A histidine sits at the middle of this site, where the two chains of the antibody meet, and both chains touch it. It belongs to the cell division protein BolA from a Porticoccaceae bacterium, the target here. The binder is an antibody Fv, with a heavy chain (HC) and a light chain (LC), each numbered sequentially from its first residue. Structures and outcomes alike are computed, not measured, and any of them may be mistaken.

Target sequence: MNQNEINDLLNSNFKNSVIKVTLKDSYCNIFIASDQFKGLSKLKCQQLVYSYISEQIASGSIHAVDLKLMTLQEYRNEDSPK

Starting design: VH: QVQLVQSGAEVKKPGASVKVSCKASGYTFTDHIMHWVRQAPGQGLEWMGRINAGSGSTKYAPRLQDRVTMTRDTSTSTVYMELSSLRSEDTAVYYCASYGVLTDYWGQGTTVTVSS VL: DVVMTQSPLSLPVTLGQPASISCKSSQSLVDGWDRVNLNWFQQRPGQSPRRLIYQIALRFPGVPDRFSGSGSGTDFTLKISRVEAEDVGVYYCLQLRQEADLFGQGTRLEIK

The predicted pose of the binder on its target:
């Protein structure tokens, strides 16, 4: 499994969204700004992301996943994260 | 069914080395990271390091990095942990474990006793 | 050095009563990122550890719903809504990190 596979899967499930994925040394960082998070608790946002990549994170080759999730409005209201 | 089977108990003298094996079955060995975690008598769990079974890449706990070496043999689906320059405080149960986001496989533990 | 600190270290509980265990990280890894790789493990007497909770609050498959996790930032909590006899053991938080995984000291749960 590689970074491009995760990125493609997330882009196919998060339309009209800002998505950035890095995978280094089995440590995966996922940034998503999306309206799909509107009205959801932080936990539910995390669960939504995991539902789209469940097979990839179950593989055992990913040691850890860090998330930074927000709405598109929150993204526009803050300095763009990098 | 997934199994992690470790080598048997060891008794060592200070200054010696020990090499513990962990044989995996029931899953695709090269897809997983294997961790080593030890537990001294009456104490908590201490992470020692990890090895990516596919790539062979390792990361070690800073306190142990000068004394620990982890290797694997993909033909036998076995991970090895070697700890050198043993001290009495290295007396512990040593576990191999394959845990990540959604995996949780643990070996039975290997008791290593370091005594003069 | 980053450490994970659990409290209490010893937790006697009456059968059927709730239990709560705290885990605190001494510092954050990345500003603005969720520190979601926080796990809870249970070690029953004489056994290898097993996963109860992953990603702060998600129950691992097969774990009873009386176990729940919560928290954010540096402060995390494991709760058992009604303690059963088989819950005796030591509970550990574990934070997965690129540099090194970090275990808490453990909380020994006993039935009084």
């Amino acid at each position: 499994m590689n970074q491009n596979e995760i990125n493609d899967l997330l882009n196919s499930n998060f339309k009209n969204s800002v998505i950035k994925v890095t995978l280094k040394d089995s440590y995966c960082n996922i940034f998503i700004a999306s309206d799909q998070f509107k009205g959801l608790s932080k936990l539910k946002c995390q669960q939504l992301v995991y539902s789209y990549i469940s097979e990839q994170i179950a593989s055992g080759s990913i040691h850890a996943v860090d998330l930074k999730l927000m709405t598109l409005q929150e993204y526009r209201n803050e300095d763009s994260p990098k | 069914q997934v199994q992690l089977v470790q080598s048997g108990a060891e008794v060592k003298k200070p200054g010696a080395s020990v090499k513990v094996s962990c044989k995996a079955s029931g899953y695709t060995f090269t897809d997983h990271i294997m961790h080593w975690v030890r537990q001294a008598p009456g104490q908590g769990l201490e992470w020692m390091g990890r090895i990516n079974a596919g790539s062979g890449s390792t990361k070690y706990a800073p306190r142990l990095q000068d004394r620990v070496t982890m290797t694997r043999d993909t033909s036998t689906s076995t991970v090895y942990m070697e700890l050198s320059s043993l001290r009495s405080e290295d007396t512990a149960v040593y576990y191999c474990a394959s845990y990540g986001v959604l995996t949780d496989y643990w070996g039975q533990g290997t008791t290593v006793t370091v005594s003069s | 050095d980053v450490v994970m600190t659990q409290s209490p270290l010893s937790l006697p509980v009456t059968l059927g009563q709730p239990a709560s265990i705290s885990c605190k990280s001494s510092q954050s890894l990345v500003d603005g990122w969720d520190r979601v790789n926080l796990n809870w493990f249970q070690q029953r007497p004489g056994q290898s550890p097993r996963r109860l909770i992953y990603q702060i609050a998600l129950r691992f498959p097969g774990v009873p719903d009386r176990f729940s996790g919560s928290g954010s930032g540096t402060d995390f909590t494991l709760k058992i809504s009604r303690v059963e006899a088989e819950d005796v053991g030591v509970y550990y938080c574990l934070q997965l990190r690129q540099e090194a995984d970090l275990f808490g000291q453990g909380t020994r749960l006993e039935i009084k």

The histidine is target His63. In the starting model, HC Ile33 and LC Leu96 pack on it, and LC Asp101 hydrogen-bonds to it. To one side, LC Trp33 lies across the target strands from Asn29 to Phe31 and Asp66 to Lys68, while LC Asp34 forms a salt bridge with target Lys42. To the other, HC Val101 and Leu102 pack on the target helix at Ile57 and Ala58. Each variant below is compared with the incumbent, the best design so far.

## Variant 1: HC R50Q, LC D101I

HC Arg50, in CDR-H2, has no steady contact with the target. LC Asp101, in CDR-L3, hydrogen-bonds to target His63. Predicted annotation for HC R50Q/LC D101I: strongly affinity-reducing. The incumbent stays. The model places neither new side chain reliably, so there are no new contacts to read. Isoleucine cannot replace aspartate's hydrogen bond, which may contribute, but the two changes are not separated.

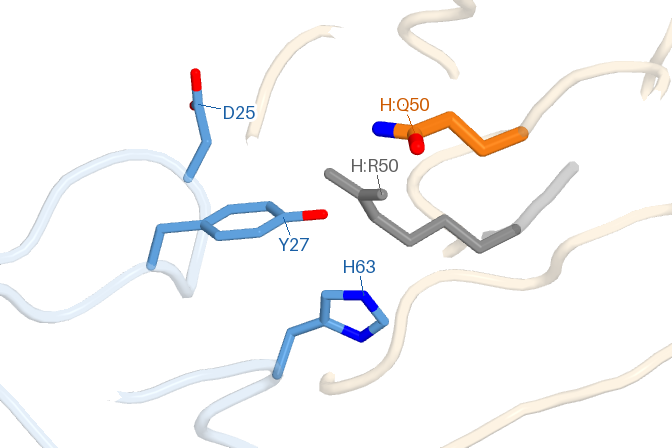
HC R50Q in close-up, with the old side chain in gray, the new one in orange and target Asp25, Tyr27 and His63 in blue. These views use one predicted model apiece and draw its polar contacts as dashes; the text counts only contacts that most of the models share.

## Variant 2: HC V101T, LC N37F

HC Val101, in CDR-H3, packs on target Ile57. LC Asn37, in CDR-L1, packs on target Ala64 and Val65, and hydrogen-bonds to the backbone of Val65 and to Asp66. On the predictions, I'd call HC V101T/LC N37F a clear loser for binding the target, and the incumbent stays. Again the new residues have no dependable placement. Phenylalanine's side chain cannot make asparagine's hydrogen bonds, a plausible cost, though the threonine may share the blame.

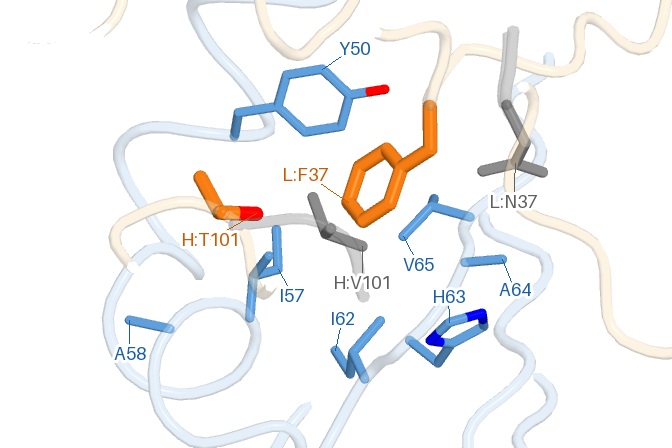
LC N37F and HC V101T, with target Tyr50, Ile57, Ala58, Ile62, His63, Ala64 and Val65.

## Variant 3: HC I33W, LC D101L

Both old residues meet target His63: HC Ile33, in CDR-H1, packs on it, and LC Asp101 hydrogen-bonds to it. The model suggests that HC I33W/LC D101L leaves affinity for the target much lower than before. The incumbent stays. Neither new side chain settles into a trustworthy position. Tryptophan is much larger than isoleucine, and leucine cannot hydrogen-bond as aspartate does; either could hurt, and this pair cannot say which.

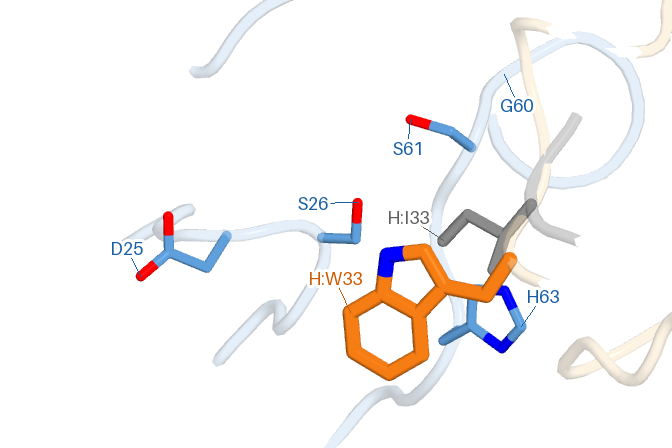
HC I33W beside target Asp25, Ser26, Gly60, Ser61 and His63.

## Variant 4: HC H35T, LC Q98E

HC His35, in CDR-H1, only grazes target His63. LC Gln98, in CDR-L3, packs on target Tyr27. Computed HC H35T/LC Q98E vs. the incumbent; outcome positive for binding. Both changes are carried forward. The new residues keep the old contacts: Thr35 still grazes His63 and Glu98 still packs on Tyr27. Around them, HC Tyr99 now packs on His63 and HC Val101 on target Ile62. The smaller threonine may give CDR-H3 room to settle, but the pair leaves the credit undivided.

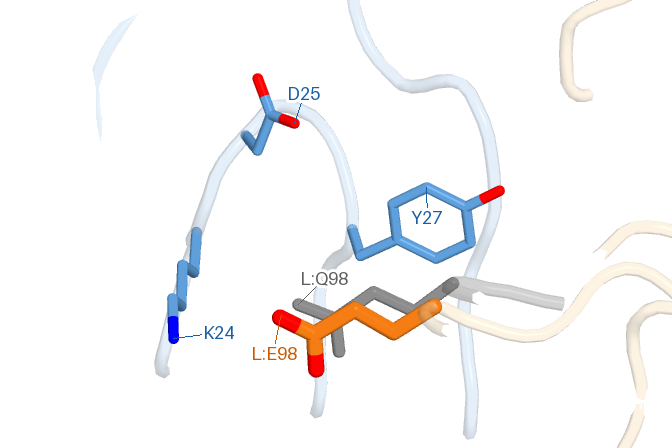
LC Q98E near target Lys24, Asp25 and Tyr27.

## Variant 5: HC S57G

HC Ser57, in CDR-H2, lies at the edge of the interface and just reaches target Asp25. Relative to the incumbent, HC S57G is predicted to make the interaction with the target neither stronger nor weaker. The incumbent stays. Gly57 has no steady contact with the target. The likely reason is simple: the serine was contributing little, so little is lost.

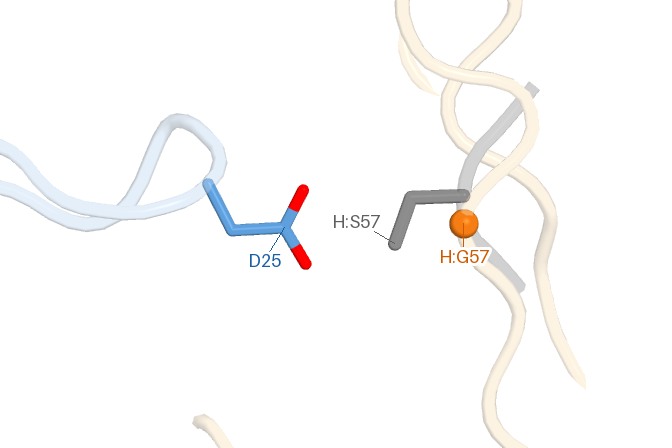
HC S57G at target Asp25.

## Variant 6: LC L96W

LC Leu96, in CDR-L3, packs on target His63 and Ala64 near the center of the site. If I had to sum up the prediction for LC L96W in a word, it'd be worse. The incumbent stays. Trp96 packs on the same two residues, and the heavy chain even gains hydrogen bonds: Asp31 with Ser61, Asn52 to Ser26 and Ser57 to Asp25. However, HC Val101 loses its backbone hydrogen bond with His63. The bulk of tryptophan probably shifts its surroundings.

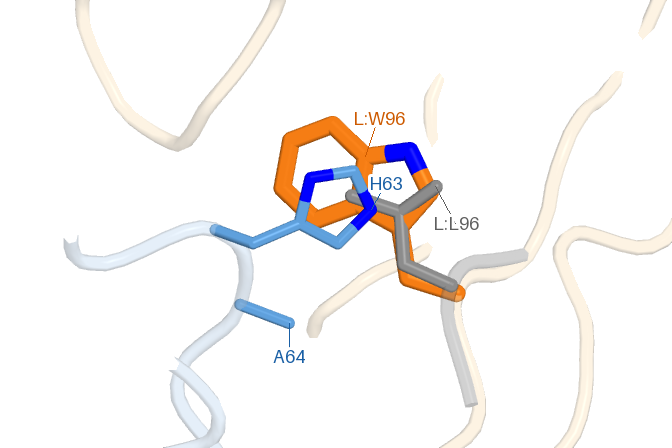
LC L96W against target His63 and Ala64.

## Variant 7: HC R50K, LC D34E

In the incumbent, HC Arg50 packs on target Tyr27. LC Asp34, in CDR-L1, packs on target Lys42 and forms a salt bridge with it, while its backbone hydrogen-bonds with that of Leu67. Predicted annotation for HC R50K/LC D34E: affinity-neutral. The incumbent stays. Lys50 hydrogen-bonds to Tyr27, and Glu34 keeps both the salt bridge and the backbone bond. HC His32 also gains a hydrogen bond to the backbone of Gly60. Each change preserves charge, which probably explains the tolerance.

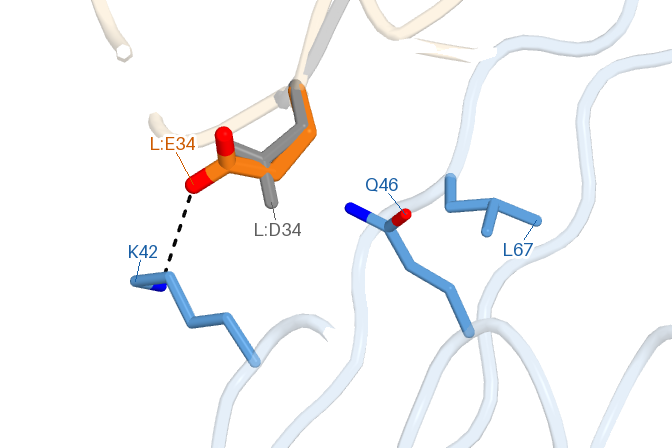
LC D34E with target Lys42, Gln46 and Leu67.

## Variant 8: HC S57T, LC N37S

HC Ser57 grazes target Asp25. LC Asn37 packs on target Ala64 and Val65, and hydrogen-bonds to the backbone of Val65 and to Asp66. I'd call HC S57T/LC N37S a predicted winner for binding the target, and both changes are carried forward. Thr57 still only grazes Asp25. Ser37 keeps its packing on Ala64 and the bond to Val65's backbone, but loses Asp66. Next door, LC Val36 now packs on Val65. The smaller serine may allow this, though the pair does not isolate its effect.

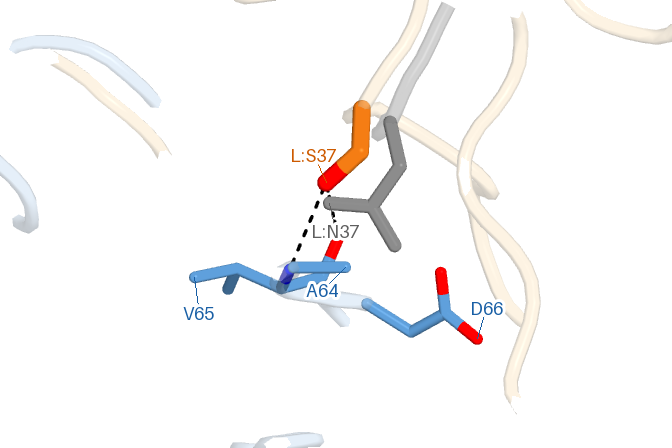
LC N37S next to target Ala64, Val65 and Asp66.

## Variant 9: HC G100T

HC Gly100, in CDR-H3, lightly touches target Ile62 and His63. The model suggests that HC G100T leaves affinity for the target lower than before. The incumbent stays. Thr100 itself packs on Gly60, Ile62 and His63, but HC Tyr99 loses both its packing on His63 and its backbone hydrogen bond to it, and LC Val36 loses its packing on Val65. Adding a side chain where there was none probably displaces these neighbors.

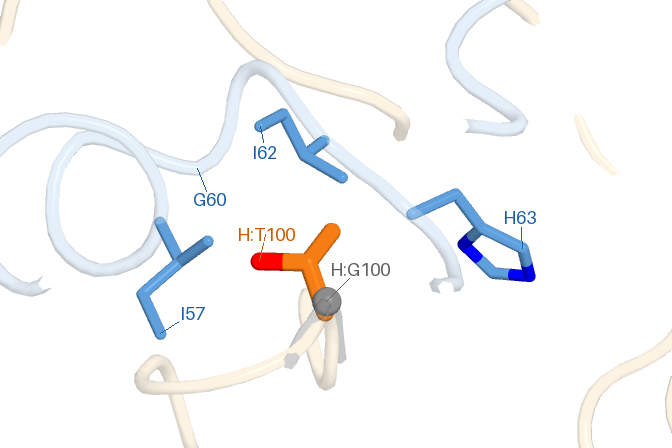
HC G100T with target Ile57, Gly60, Ile62 and His63.

## Variant 10: LC R35A

LC Arg35, in CDR-L1, packs on target Asp66 and forms a salt bridge with it. Computed LC R35A vs. the incumbent; outcome positive for binding. The change is carried forward. Ala35 merely brushes Val65 and Asp66, so the salt bridge is gone. In its place, LC Leu29 packs on Asp66, and LC Val36 packs on Tyr50 and gains a backbone hydrogen bond with Val65. Removing the long side chain may let the rest of the loop sit closer.

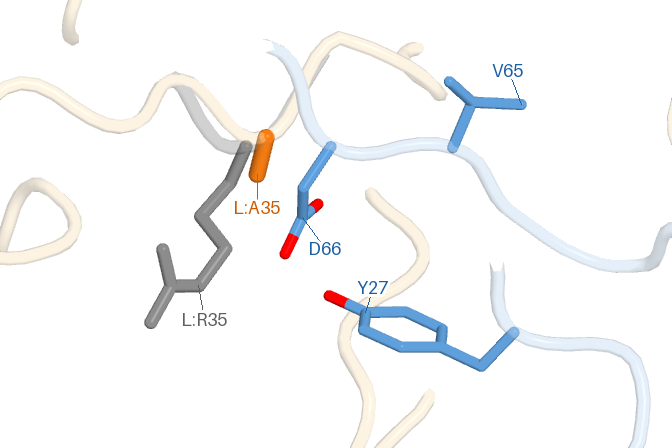
LC R35A by target Tyr27, Val65 and Asp66.

## Variant 11: HC H32N, LC L96W

HC His32, in CDR-H1, packs on target Gly60, and LC Leu96 packs on His63 and Ala64. Relative to the incumbent, HC H32N/LC L96W is predicted to make the interaction with the target much weaker. The incumbent stays. Asn32 keeps Gly60 and adds a hydrogen bond to the backbone of Ser59, but Trp96 retains only Ala64. HC Val101 leaves Ile62 for Ala64 and Val65, and HC Leu102 loses Ala58. Tryptophan's size is again a likely cause, with the part played by Asn32 unresolved.

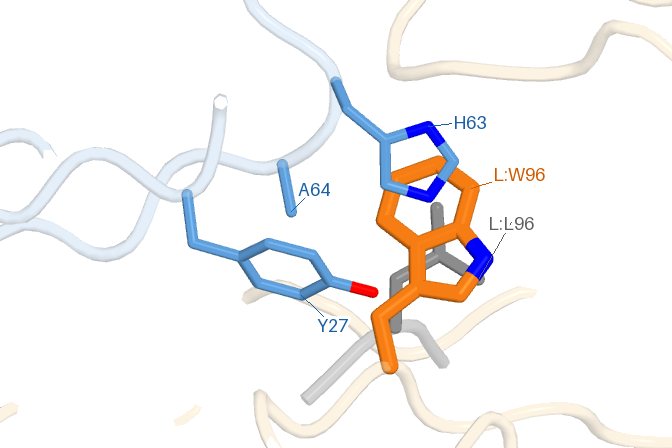
LC L96W with target Tyr27, His63 and Ala64.

## Variant 12: HC N52H, LC W33H

HC Asn52, in CDR-H2, hydrogen-bonds to target Asp25. LC Trp33, in CDR-L1, packs on Asn29, Ile30, Phe31, Asp66, Leu67 and Lys68. If I had to sum up the prediction for HC N52H/LC W33H in a word, it'd be worse. The incumbent stays. His52 only skims Ser26, and His33 reaches just Asp66, Leu67 and Lys68. LC Val36 also loses its contacts with Tyr50 and Val65. Histidine's smaller ring covers less of the strands, a probable cost, though both changes may matter.

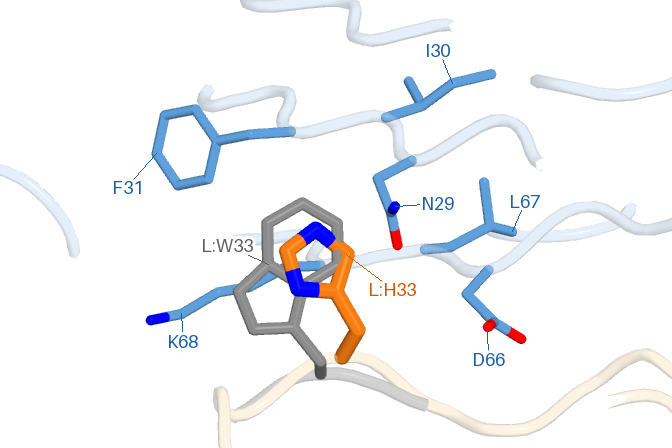
LC W33H over target Asn29, Ile30, Phe31, Asp66, Leu67 and Lys68.

## Variant 13: HC I33V, HC V101I

HC Ile33 packs on target Ser26 and His63. HC Val101 packs on Ile57 and Ile62, with a backbone hydrogen bond to Ile62. Predicted annotation for HC I33V/V101I: affinity-neutral. The incumbent stays. Val33 keeps His63 but not Ser26. Ile101 adds Val65 to its packing, while the backbone bond disappears. Both changes swap one aliphatic side chain for another of similar size, which probably explains the small effect.

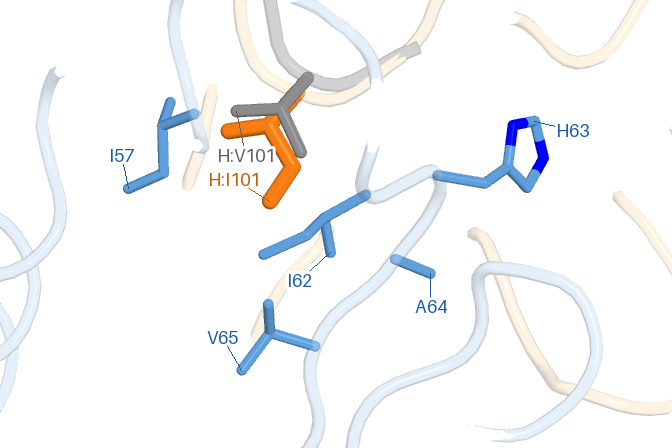
HC V101I among target Ile57, Ile62, His63, Ala64 and Val65.

## Variant 14: LC S37N

LC Ser37 packs on target Ala64 and hydrogen-bonds to the backbone of Val65. This change restores the starting residue. I'd call LC S37N a clear loser for binding the target, as predicted, and the incumbent stays. Asn37 regains its packing on Val65 and its hydrogen bond to Asp66. Yet LC Val36 loses both its packing on Val65 and its backbone bond there, and HC Asn52 loses Asp25. The larger asparagine probably disturbs its neighbor by more than its own contacts repay.

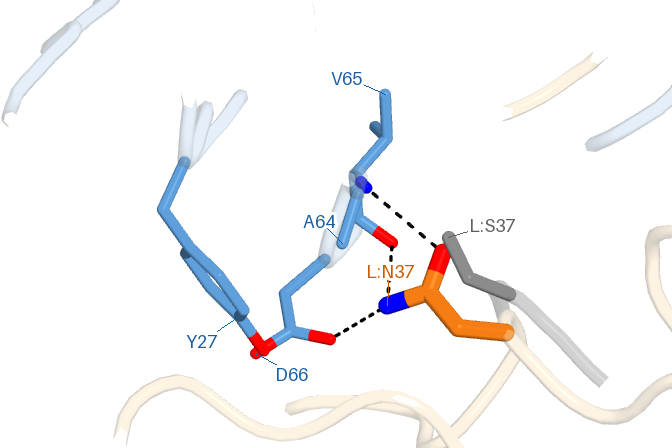
LC S37N with target Tyr27, Ala64, Val65 and Asp66.

## Variant 15: HC N52Y

HC Asn52 hydrogen-bonds to target Asp25. The model suggests that HC N52Y leaves affinity for the target where it was. The incumbent stays. Tyr52 packs on Asp25 and Ser26 instead, HC Thr57 gains a hydrogen bond to Asp25, and HC Ile33 now packs on Tyr27. Aromatic packing seems to make up for the lost polar contact.

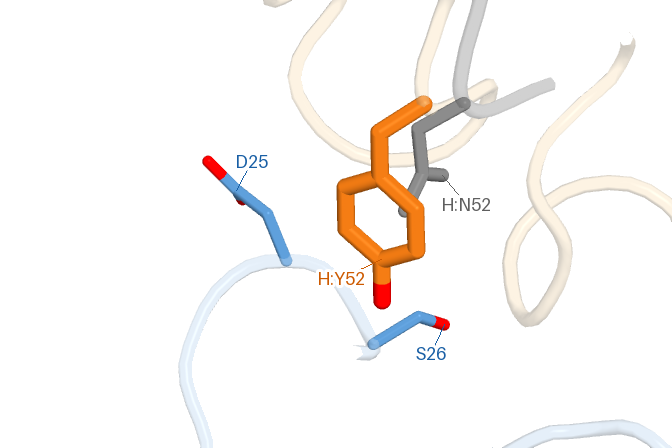
HC N52Y at target Asp25 and Ser26.

## Variant 16: HC G100T, LC S37N

HC Gly100 grazes target Ile62 and His63. LC Ser37 packs on Ala64 and hydrogen-bonds to the backbone of Val65. Computed HC G100T/LC S37N vs. the incumbent; outcome strongly negative for binding. The incumbent stays. Thr100 packs on Gly60 and His63, and Asn37 on Ala64 and Val65, but HC Val101 and LC Val36 lose their backbone bonds with Ile62 and Val65. Added bulk at both positions is the likely problem, in line with each change tried alone.

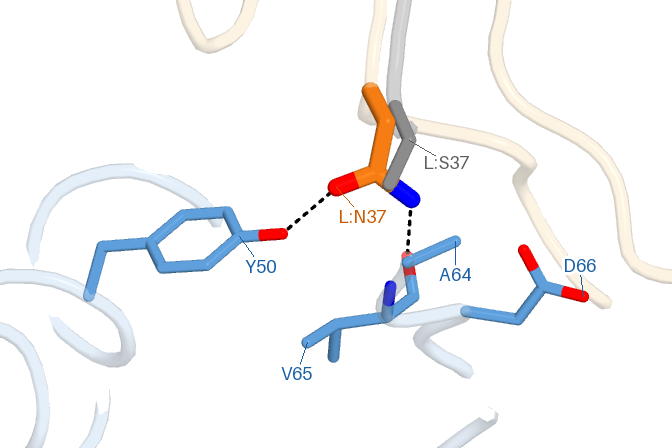
LC S37N near target Tyr50, Ala64, Val65 and Asp66.

## Variant 17: LC R97L

LC Arg97, in CDR-L3, barely reaches target Tyr27. Relative to the incumbent, LC R97L is predicted to make the interaction with the target much weaker. The incumbent stays. Leu97 touches Tyr27 just as lightly, so its own contacts do not explain the size of the drop. The losses lie elsewhere: HC Asn52 no longer bonds to Asp25, and HC Val101 lets go of Ile62. Why a change here should reach so far is unclear.

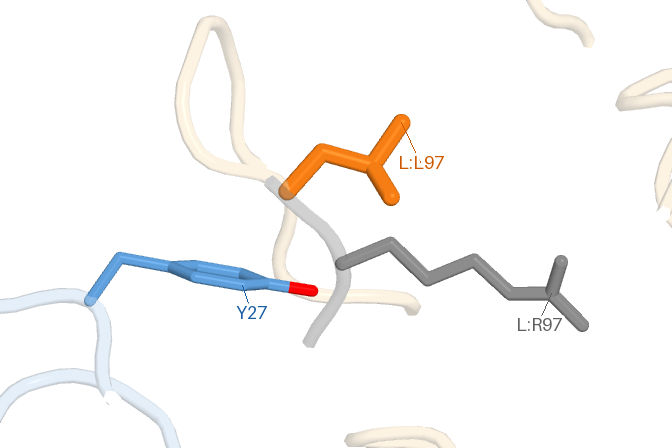
LC R97L beside target Tyr27.

## The final design

The last incumbent is the overall best, and it is predicted to bind far better than the start. It carries HC H35T/S57T and LC R35A/N37S/Q98E.

Final design: VH: QVQLVQSGAEVKKPGASVKVSCKASGYTFTDHIMTWVRQAPGQGLEWMGRINAGSGTTKYAPRLQDRVTMTRDTSTSTVYMELSSLRSEDTAVYYCASYGVLTDYWGQGTTVTVSS VL: DVVMTQSPLSLPVTLGQPASISCKSSQSLVDGWDAVSLNWFQQRPGQSPRRLIYQIALRFPGVPDRFSGSGSGTDFTLKISRVEAEDVGVYYCLQLREEADLFGQGTRLEIK

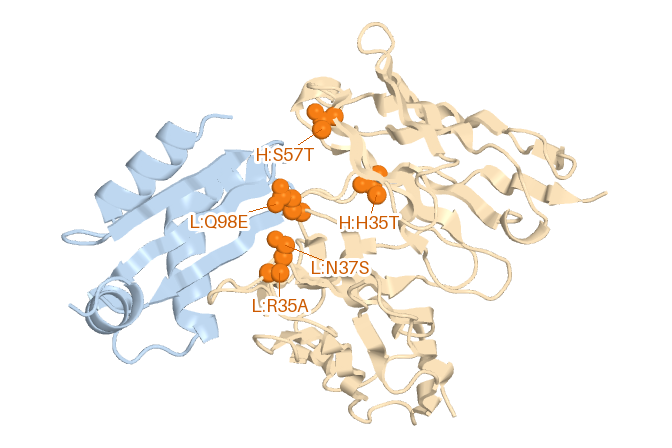
The whole final complex, with the target in pale blue, the binder in pale orange and the side chains that differ from the start as orange spheres.

## What this target wants from a binder

The predictions favor a light chain that lies close along the target strands. LC Trp33 gives broad aromatic cover there, and its one replacement, histidine, fares worse, though alongside another change. LC position 34 needs an acid for Lys42; aspartate and glutamate both seem to serve. Next to it, small side chains are favored: alanine at LC 35 and serine at LC 37, where asparagine is predicted to be much worse even though it makes more contacts of its own.

Around His63, the predictions favor leucine over tryptophan at LC 96 and glycine over threonine at HC 100. HC 33 and HC 101 appear to want modest aliphatic side chains, with valine and isoleucine roughly interchangeable. Keeping LC Asp101 looks prudent, since both greasy replacements coincide with large predicted losses, but each came with a second change. LC Arg97 is also best kept, for reasons the contacts do not show.

The edge near Asp25 is more forgiving: HC 52 accepts asparagine or tyrosine, and HC 57 tolerates glycine. The main thing to avoid is bulk in the tightly packed center. A new side chain can make good contacts of its own and still cost its neighbors theirs.